Interviewer: A tyrosine is the lone aromatic residue in a mostly helical site on our target, a ferritin-like diiron domain-containing protein from unclassified Candidatus Omnitrophota.

The target sequence is: MALDKGKIIKLMNEGLAMEYASQIQYLTQAAITTGPYADGLMARFAEIASDEMEHAKILRTRIAALGGVPTTKVGEIQIHKDSMQAVKINLRYERDTVDFYRKLLNLIPHDEVILYEAIEHVLQDSEEHVEELERLVGK

The starting nanobody is: QLQLVESGGGLVQAGGSLRLSCTASGSTLMMGWFRQGPGKEREFVAVIAVDDSITYYVDSVKGRFTISRDNAKNTLYLQMNSLKSEDTAVYYCAALSEFETPVYLYWGKGTRVTVSS

Predicted complex (target, then binder):
Amino acid sequence: MALDKGKIIKLMNEGLAMEYASQIQYLTQAAITTGPYADGLMARFAEIASDEMEHAKILRTRIAALGGVPTTKVGEIQIHKDSMQAVKINLRYERDTVDFYRKLLNLIPHDEVILYEAIEHVLQDSEEHVEELERLVGK
Amino acid sequence: QLQLVESGGGLVQAGGSLRLSCTASGSTLMMGWFRQGPGKEREFVAVIAVDDSITYYVDSVKGRFTISRDNAKNTLYLQMNSLKSEDTAVYYCAALSEFETPVYLYWGKGTRVTVSS
Repeated sequence: MALDKGKIIKLMNEGLAMEYASQIQYLTQAAITTGPYADGLMARFAEIASDEMEHAKILRTRIAALGGVPTTKVGEIQIHKDSMQAVKINLRYERDTVDFYRKLLNLIPHDEVILYEAIEHVLQDSEEHVEELERLVGK
Repeated sequence: QLQLVESGGGLVQAGGSLRLSCTASGSTLMMGWFRQGPGKEREFVAVIAVDDSITYYVDSVKGRFTISRDNAKNTLYLQMNSLKSEDTAVYYCAALSEFETPVYLYWGKGTRVTVSS
């Protein structure tokens, strides 16, 4: 199946806006989170914010390679200072992100190797974040 | 260890301007400004990503504050215009380190901004 560049660029820019929102959300939560497990959560939220920055860089690079213009829009951000509420908010966000990238990956032919592997990498990282956050909430 | 040193705080009349600076001792992935007003919780003010193309501001400062970065000097700036009494706070610089594994969030000691009526 041939690659629909216009559709893929639009979806990747939606993902990019999600990644920008996510990195700001995690950084802010790392900075202000209080309550049970706050010190450990601050460290994990900071590390995940760094992962989201890498995802944004991957998406910008791939959008440009397809002839698109990477968006500067930032998606919706939710912040809660309570540590367990922050974990729950981020878990919902990561699950939505996993669903988004699974749908996007299904639109990319496997022979588009660079693009496919780039989106698959971002998806795998998001799935790992889901697993980590699920452990913190006790599922 | 990444060190962050803020400067530029002070006493200013409402409607005035101040420029805050934060110098990092090494490379950073993301830098931002947070503030804590008297008797209030620390709140997000602004952030800038490493490539300087992405900035984000809390609604209360949009159009009045401008975040910028000089990557060659590892220095973050916050230009604060049209200052209001509610902007009175200790302003903190925060940054994610670039070349550490795992990545850590570092804080400056803060610089005090007082806006008088």

How should we read what follows?

Designer: Every structure and every verdict on binding comes from prediction, not measurement. Each step makes replacements in the binder and is compared with the reference, the best design so far. Numbering is sequential along each chain and follows no antibody scheme.

Interviewer: What happens with V47S, A49N and V50F?

Designer: V47 rests on target I24, A49 grazes target Q23, and V50 meets target M53. The step is a large predicted loss. No reliable bound arrangement emerges, so contacts cannot tell us which replacement is responsible.

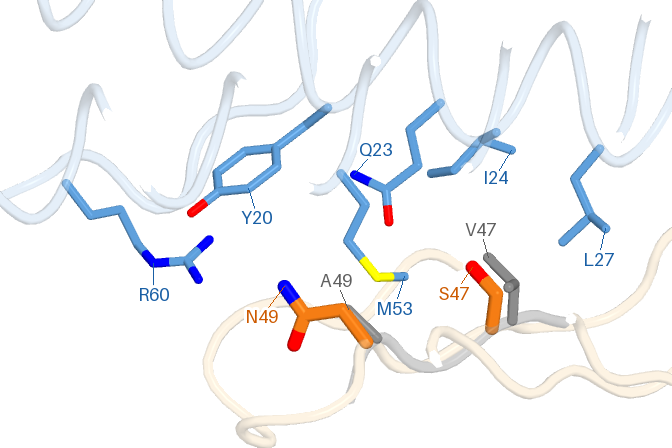
V47S and A49N, with old side chains gray, new ones orange, and target residues including Y20, Q23 and I24 blue. Only one of the repeated predictions is pictured each time, with dashes for its possible hydrogen bonds; the description keeps to bonds found in a majority of the models.

Interviewer: And M30R, Y56S and L105I?

Designer: M30 lies against target Q23, L27 and M53, Y56 against target I24, V74 and I77, and L105 against target A30 and A31. The variant scores far below the reference, again without a dependable placement. Adding charge and removing a ring may both suit these largely nonpolar surfaces poorly.

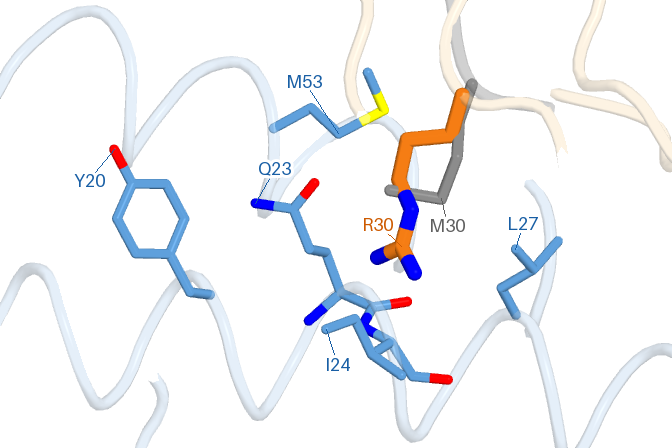
M30R, overlaid on the earlier design's pose, near target Q23, L27 and M53.

Interviewer: What about A49L alone?

Designer: Binder A49 only brushes target Q23. The replacement is a large predicted gain and becomes the reference. Leucine reaches target Y20, Q23 and I24, probably filling space that alanine leaves empty. That apparently outweighs losing the salt bridge between binder D51 and target R60.

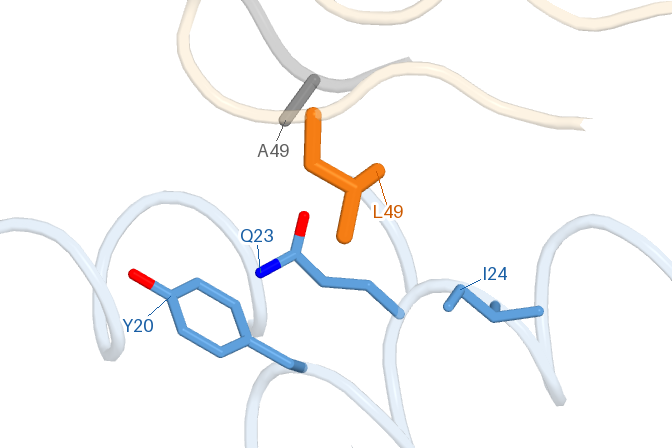
A49L with target Y20, Q23 and I24.

Interviewer: How do L29Q and I54V fare?

Designer: L29 touches target M53, and I54 touches target Y20 and T72. The pair is predicted to be helpful and is carried forward. Both keep those partners, while Q29 adds a hydrogen bond to target S50. Elsewhere, binder V50 gains target Y20 and R60, and binder L96 gains target A49. The new bond or the adjusted packing could explain it, but neither replacement is isolated.

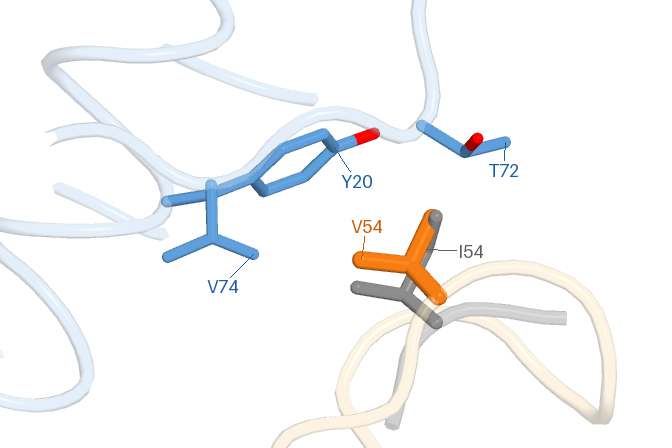
I54V with target Y20, T72 and V74.

Interviewer: What does L105T do?

Designer: L105 covers target A30 and A31. The variant is less likely to bind, by the model. Threonine only skims target A30 and A46. Alanines project very little, so the binder probably needs a longer nonpolar side chain to reach them.

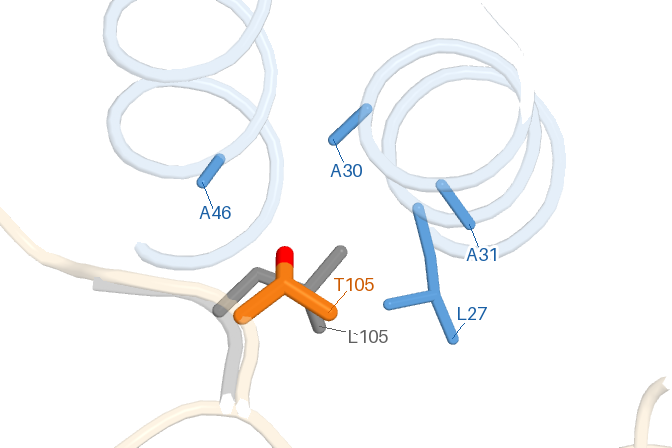
L105T with target L27, A30, A31 and A46.

Interviewer: Suppose we take M30I, V54M and V103K.

Designer: M30 contacts target Q23, L27 and M53, and V54 contacts target Y20 and T72. V103 meets target E47 and S50, with a backbone hydrogen bond to E47. This scores below the reference. M54 and K103 retain those contacts, but I30 keeps only M53 and adds target A49, while binder L96 leaves target L27 and A49. Uncovering L27 is a plausible cost.

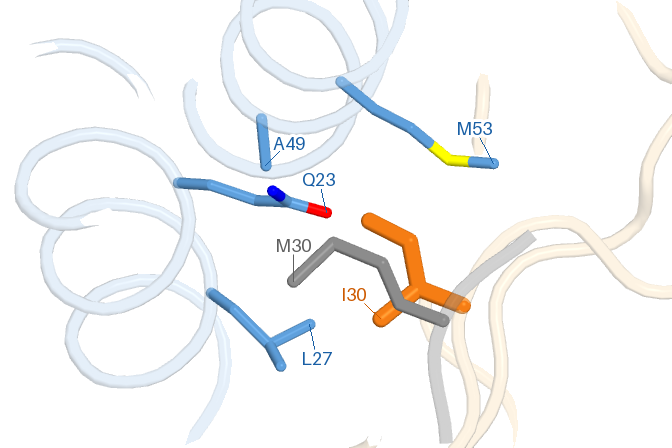
M30I with target Q23, L27, A49 and M53.

Interviewer: What of E98R, P102K and Y104R?

Designer: E98 and Y104 have no lasting contact with the target, and P102 just grazes target E47. The set is a predicted gain and becomes the reference. R98 forms a salt bridge with target E47, K102 still only grazes it, and R104 stays unengaged. Binder V103 also gains target A46. Positive charge near a glutamate is a reasonable explanation, though R98 cannot take sole credit.

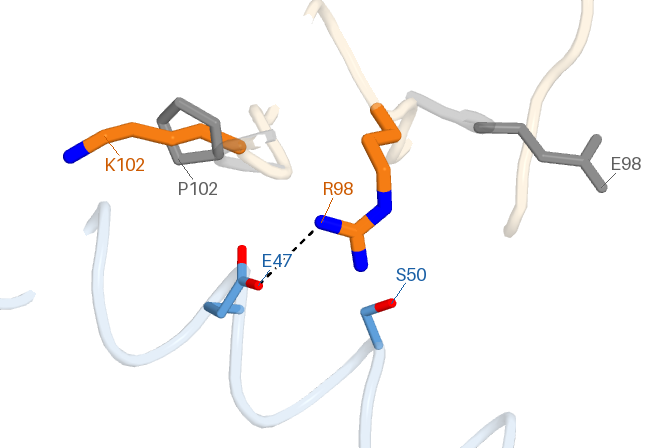
E98R and P102K with target E47 and S50.

Interviewer: And L49A, V54I and R98S?

Designer: L49 sits on target Y20 and I24, V54 meets target Y20 and T72, and R98 pairs with target E47. The step is predicted to be harmful. I54 keeps its partners, but binder A49 hardly reaches target Q23, the salt bridge disappears, and binder V50 leaves target Y20 and R60. Lost packing and lost charge pairing may both contribute.

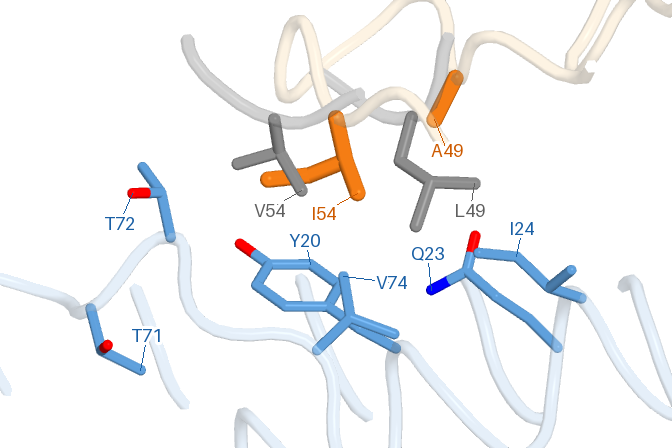
V54I and L49A with target Y20, Q23, I24 and T72.

Interviewer: How about M30N with L49V?

Designer: M30 leans on target Q23 and L27, and L49 on target Y20 and I24. The result is a predicted loss. N30 hydrogen bonds to target Q23 but gives up L27, and V49 touches target Y20 and Q23 but misses I24. The polar bond seemingly cannot repay the nonpolar contact these shorter side chains surrender.

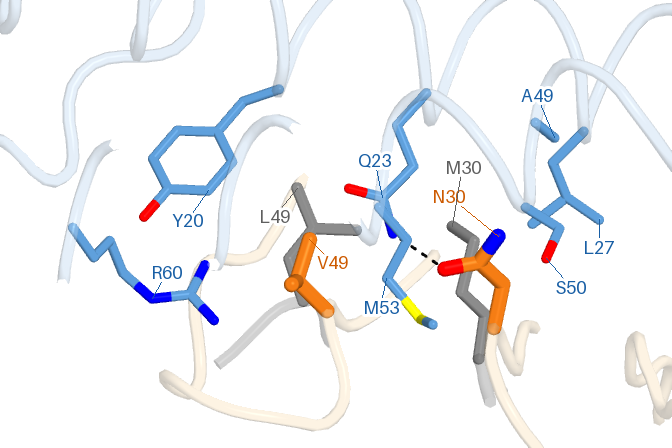
M30N and L49V with target Y20, Q23, L27 and M53.

Interviewer: What follows from Q29Y and L96H?

Designer: Q29 hydrogen bonds to target S50 and touches target M53, while L96 lies on target L27 and A46. The variant is much less likely to bind, by the model. Y29 keeps M53 without the bond. H96 meets target L27, A49 and S50 and bonds to the backbone of target A46, yet binder R98 loses its salt bridge and binder V50 its packing. The rings may shift the binder's seating.

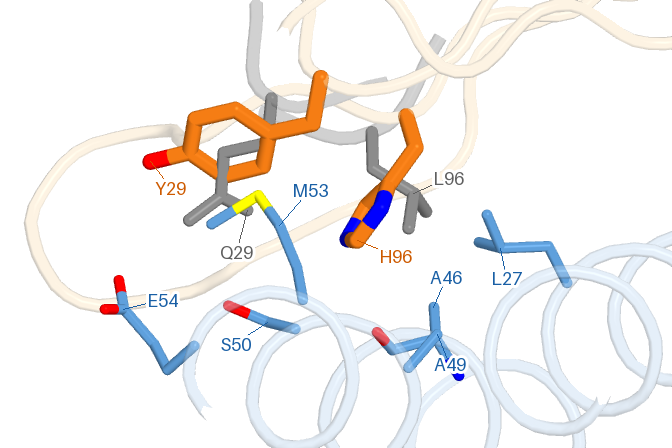
L96H and Q29Y with target L27, A46, S50 and M53.

Interviewer: Consider V54I, L96I and V103Y.

Designer: V54 touches target Y20 and T72, L96 touches target L27 and A46, and V103 spans target A46, E47 and S50. This scores below the reference. The isoleucines preserve their contacts, but Y103 keeps only S50 and loses the backbone bond to target E47. Binder Q29's hydrogen bond and V50's packing go too. Tyrosine may fit this stretch of helix poorly.

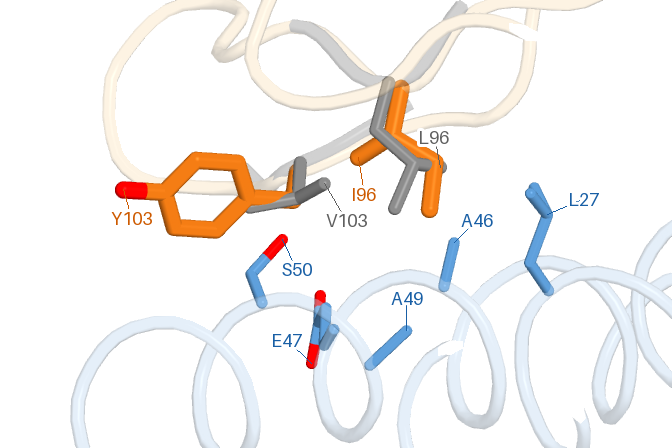
V103Y and L96I with target L27, A46, E47 and S50.

Interviewer: What about L49D, Y56V and L96Q?

Designer: L49 covers target Y20 and I24, Y56 covers target I24, V74 and I77, and L96 covers target L27 and A46. The predicted loss is large. The model cannot place the binder with confidence, perhaps because polar groups are costly to bury where the leucines sit, and the tyrosine ring is gone as well.

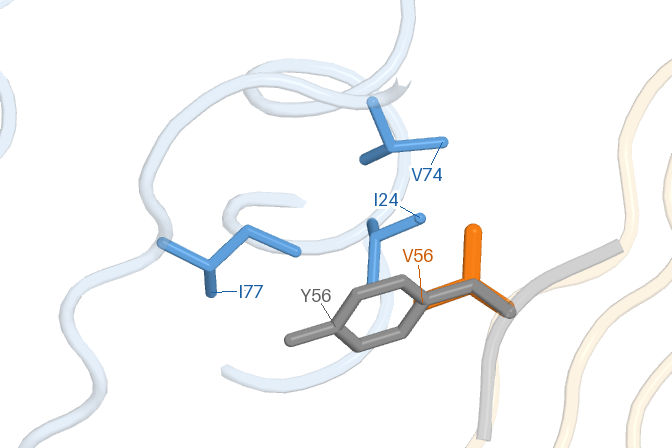
Y56V, overlaid on the earlier design's pose, with target I24, V74 and I77.

Interviewer: And S53F with Y56V?

Designer: S53 brushes target T72, while Y56 stretches across target I24, V74 and I77. The pair is predicted to be harmful. F53 settles against T72, but V56 falls short of I77. The added ring probably does not make up for the one removed.

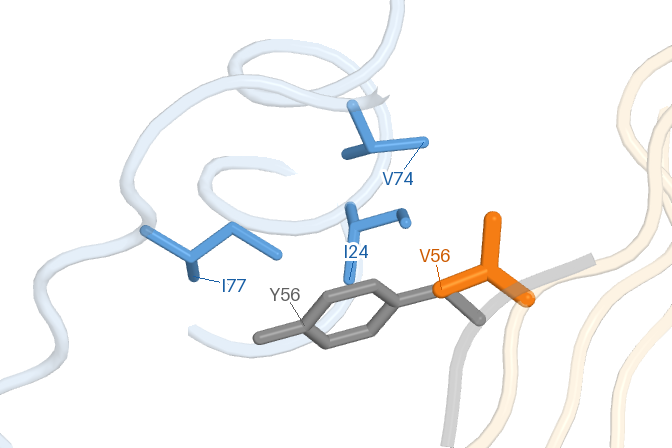
Y56V with target I24, V74 and I77.

Interviewer: How do Y56Q and V103N compare?

Designer: Y56 rests on target I24, V74 and I77, and V103 on target A46, E47 and S50. The variant scores far below the reference. Q56 loses V74, and N103 retains only E47, without the backbone bond. Binder R98's salt bridge and V50's packing also vanish. Amides appear to be poor substitutes here, although their separate effects are unknown.

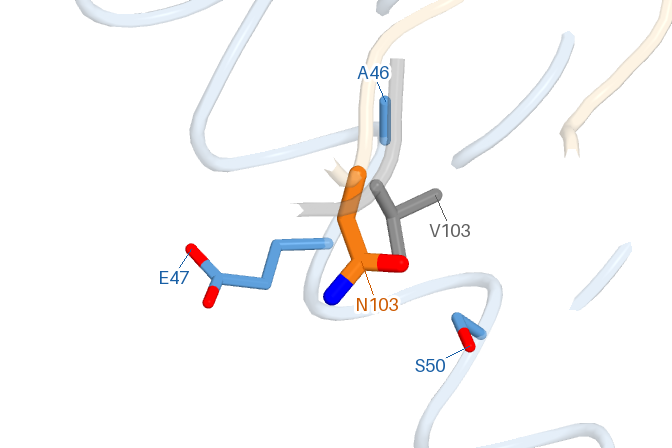
V103N with target A46, E47 and S50.

Interviewer: What comes of M30F, L49A and V54I?

Designer: M30 meets target Q23 and L27, L49 meets target Y20 and I24, and V54 meets target Y20 and T72. The step is predicted to be very harmful. F30 adds target M53 and I54 adds target V74, but binder A49 loses touch with the target, and binder V50's packing and R98's salt bridge go. Extra bulk elsewhere seemingly cannot stand in for the leucine.

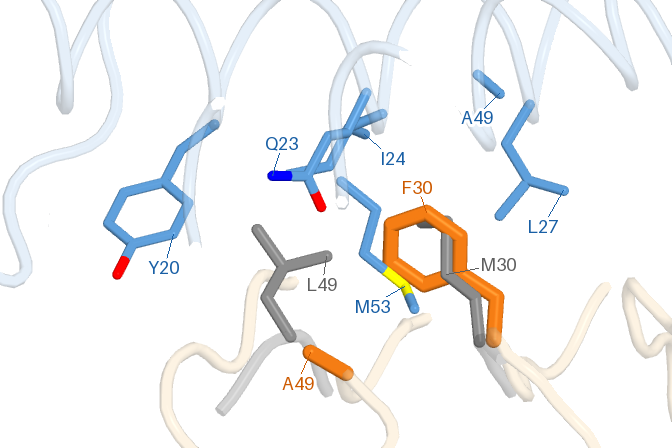
M30F and L49A with target Y20, Q23, I24, L27 and M53.

Interviewer: And L49H by itself?

Designer: L49 nestles against target Y20 and I24. The replacement brings a large predicted loss. Histidine keeps Y20 and hydrogen bonds to target Q23, but leaves I24. Binder V50 loses its packing, while binder D52 gains a salt bridge with target R60. This suggests that nonpolar fit matters more here than added polar bonds.

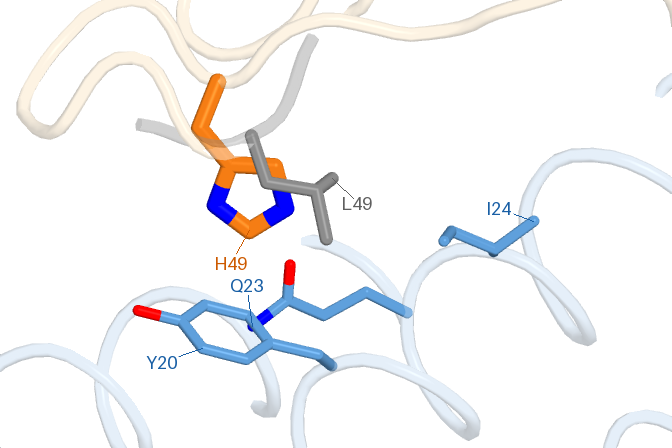
L49H with target Y20, Q23 and I24.

Interviewer: Which design is best overall?

Designer: The one carrying L29Q, A49L, I54V, E98R, P102K and Y104R. It scores far above the start, and its interface is predicted with confidence.

Its sequence is: QLQLVESGGGLVQAGGSLRLSCTASGSTQMMGWFRQGPGKEREFVAVILVDDSVTYYVDSVKGRFTISRDNAKNTLYLQMNSLKSEDTAVYYCAALSRFETKVRLYWGKGTRVTVSS

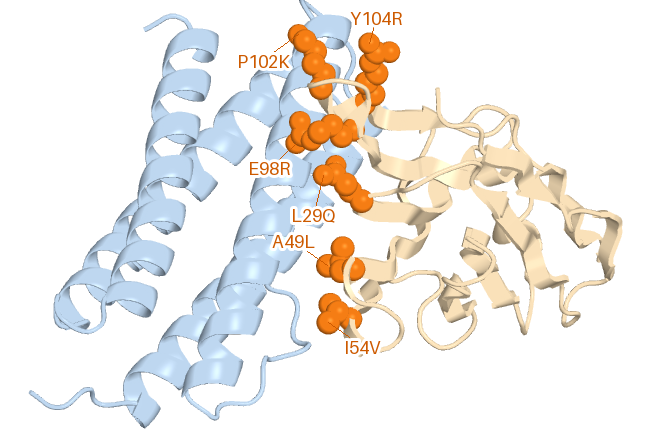
The whole final complex, with the target pale blue, the binder pale orange, and side chains that differ from the start as orange spheres.

Interviewer: So what does this target want from a binder?

Designer: The predictions favor nonpolar side chains with enough reach to cover its helices. The clearest cases, supported by single replacements, are binder L49 against target Y20 and I24, and binder L105 over target A30 and A31.

Combined replacements give less direct support to the rest. They favor a ring like binder Y56 across target I24, V74 and I77, binder M30 and L96 on target L27, and a compact V103 beside target A46, E47 and S50. Around that core, they favor polar groups with specific partners: binder Q29 with target S50, and a positive R98 with target E47.

The predictions disfavor shortening the core side chains or making them polar, even when that buys a hydrogen bond. Variants with new rings at binder positions 29, 30, 96 or 103 also score below the reference.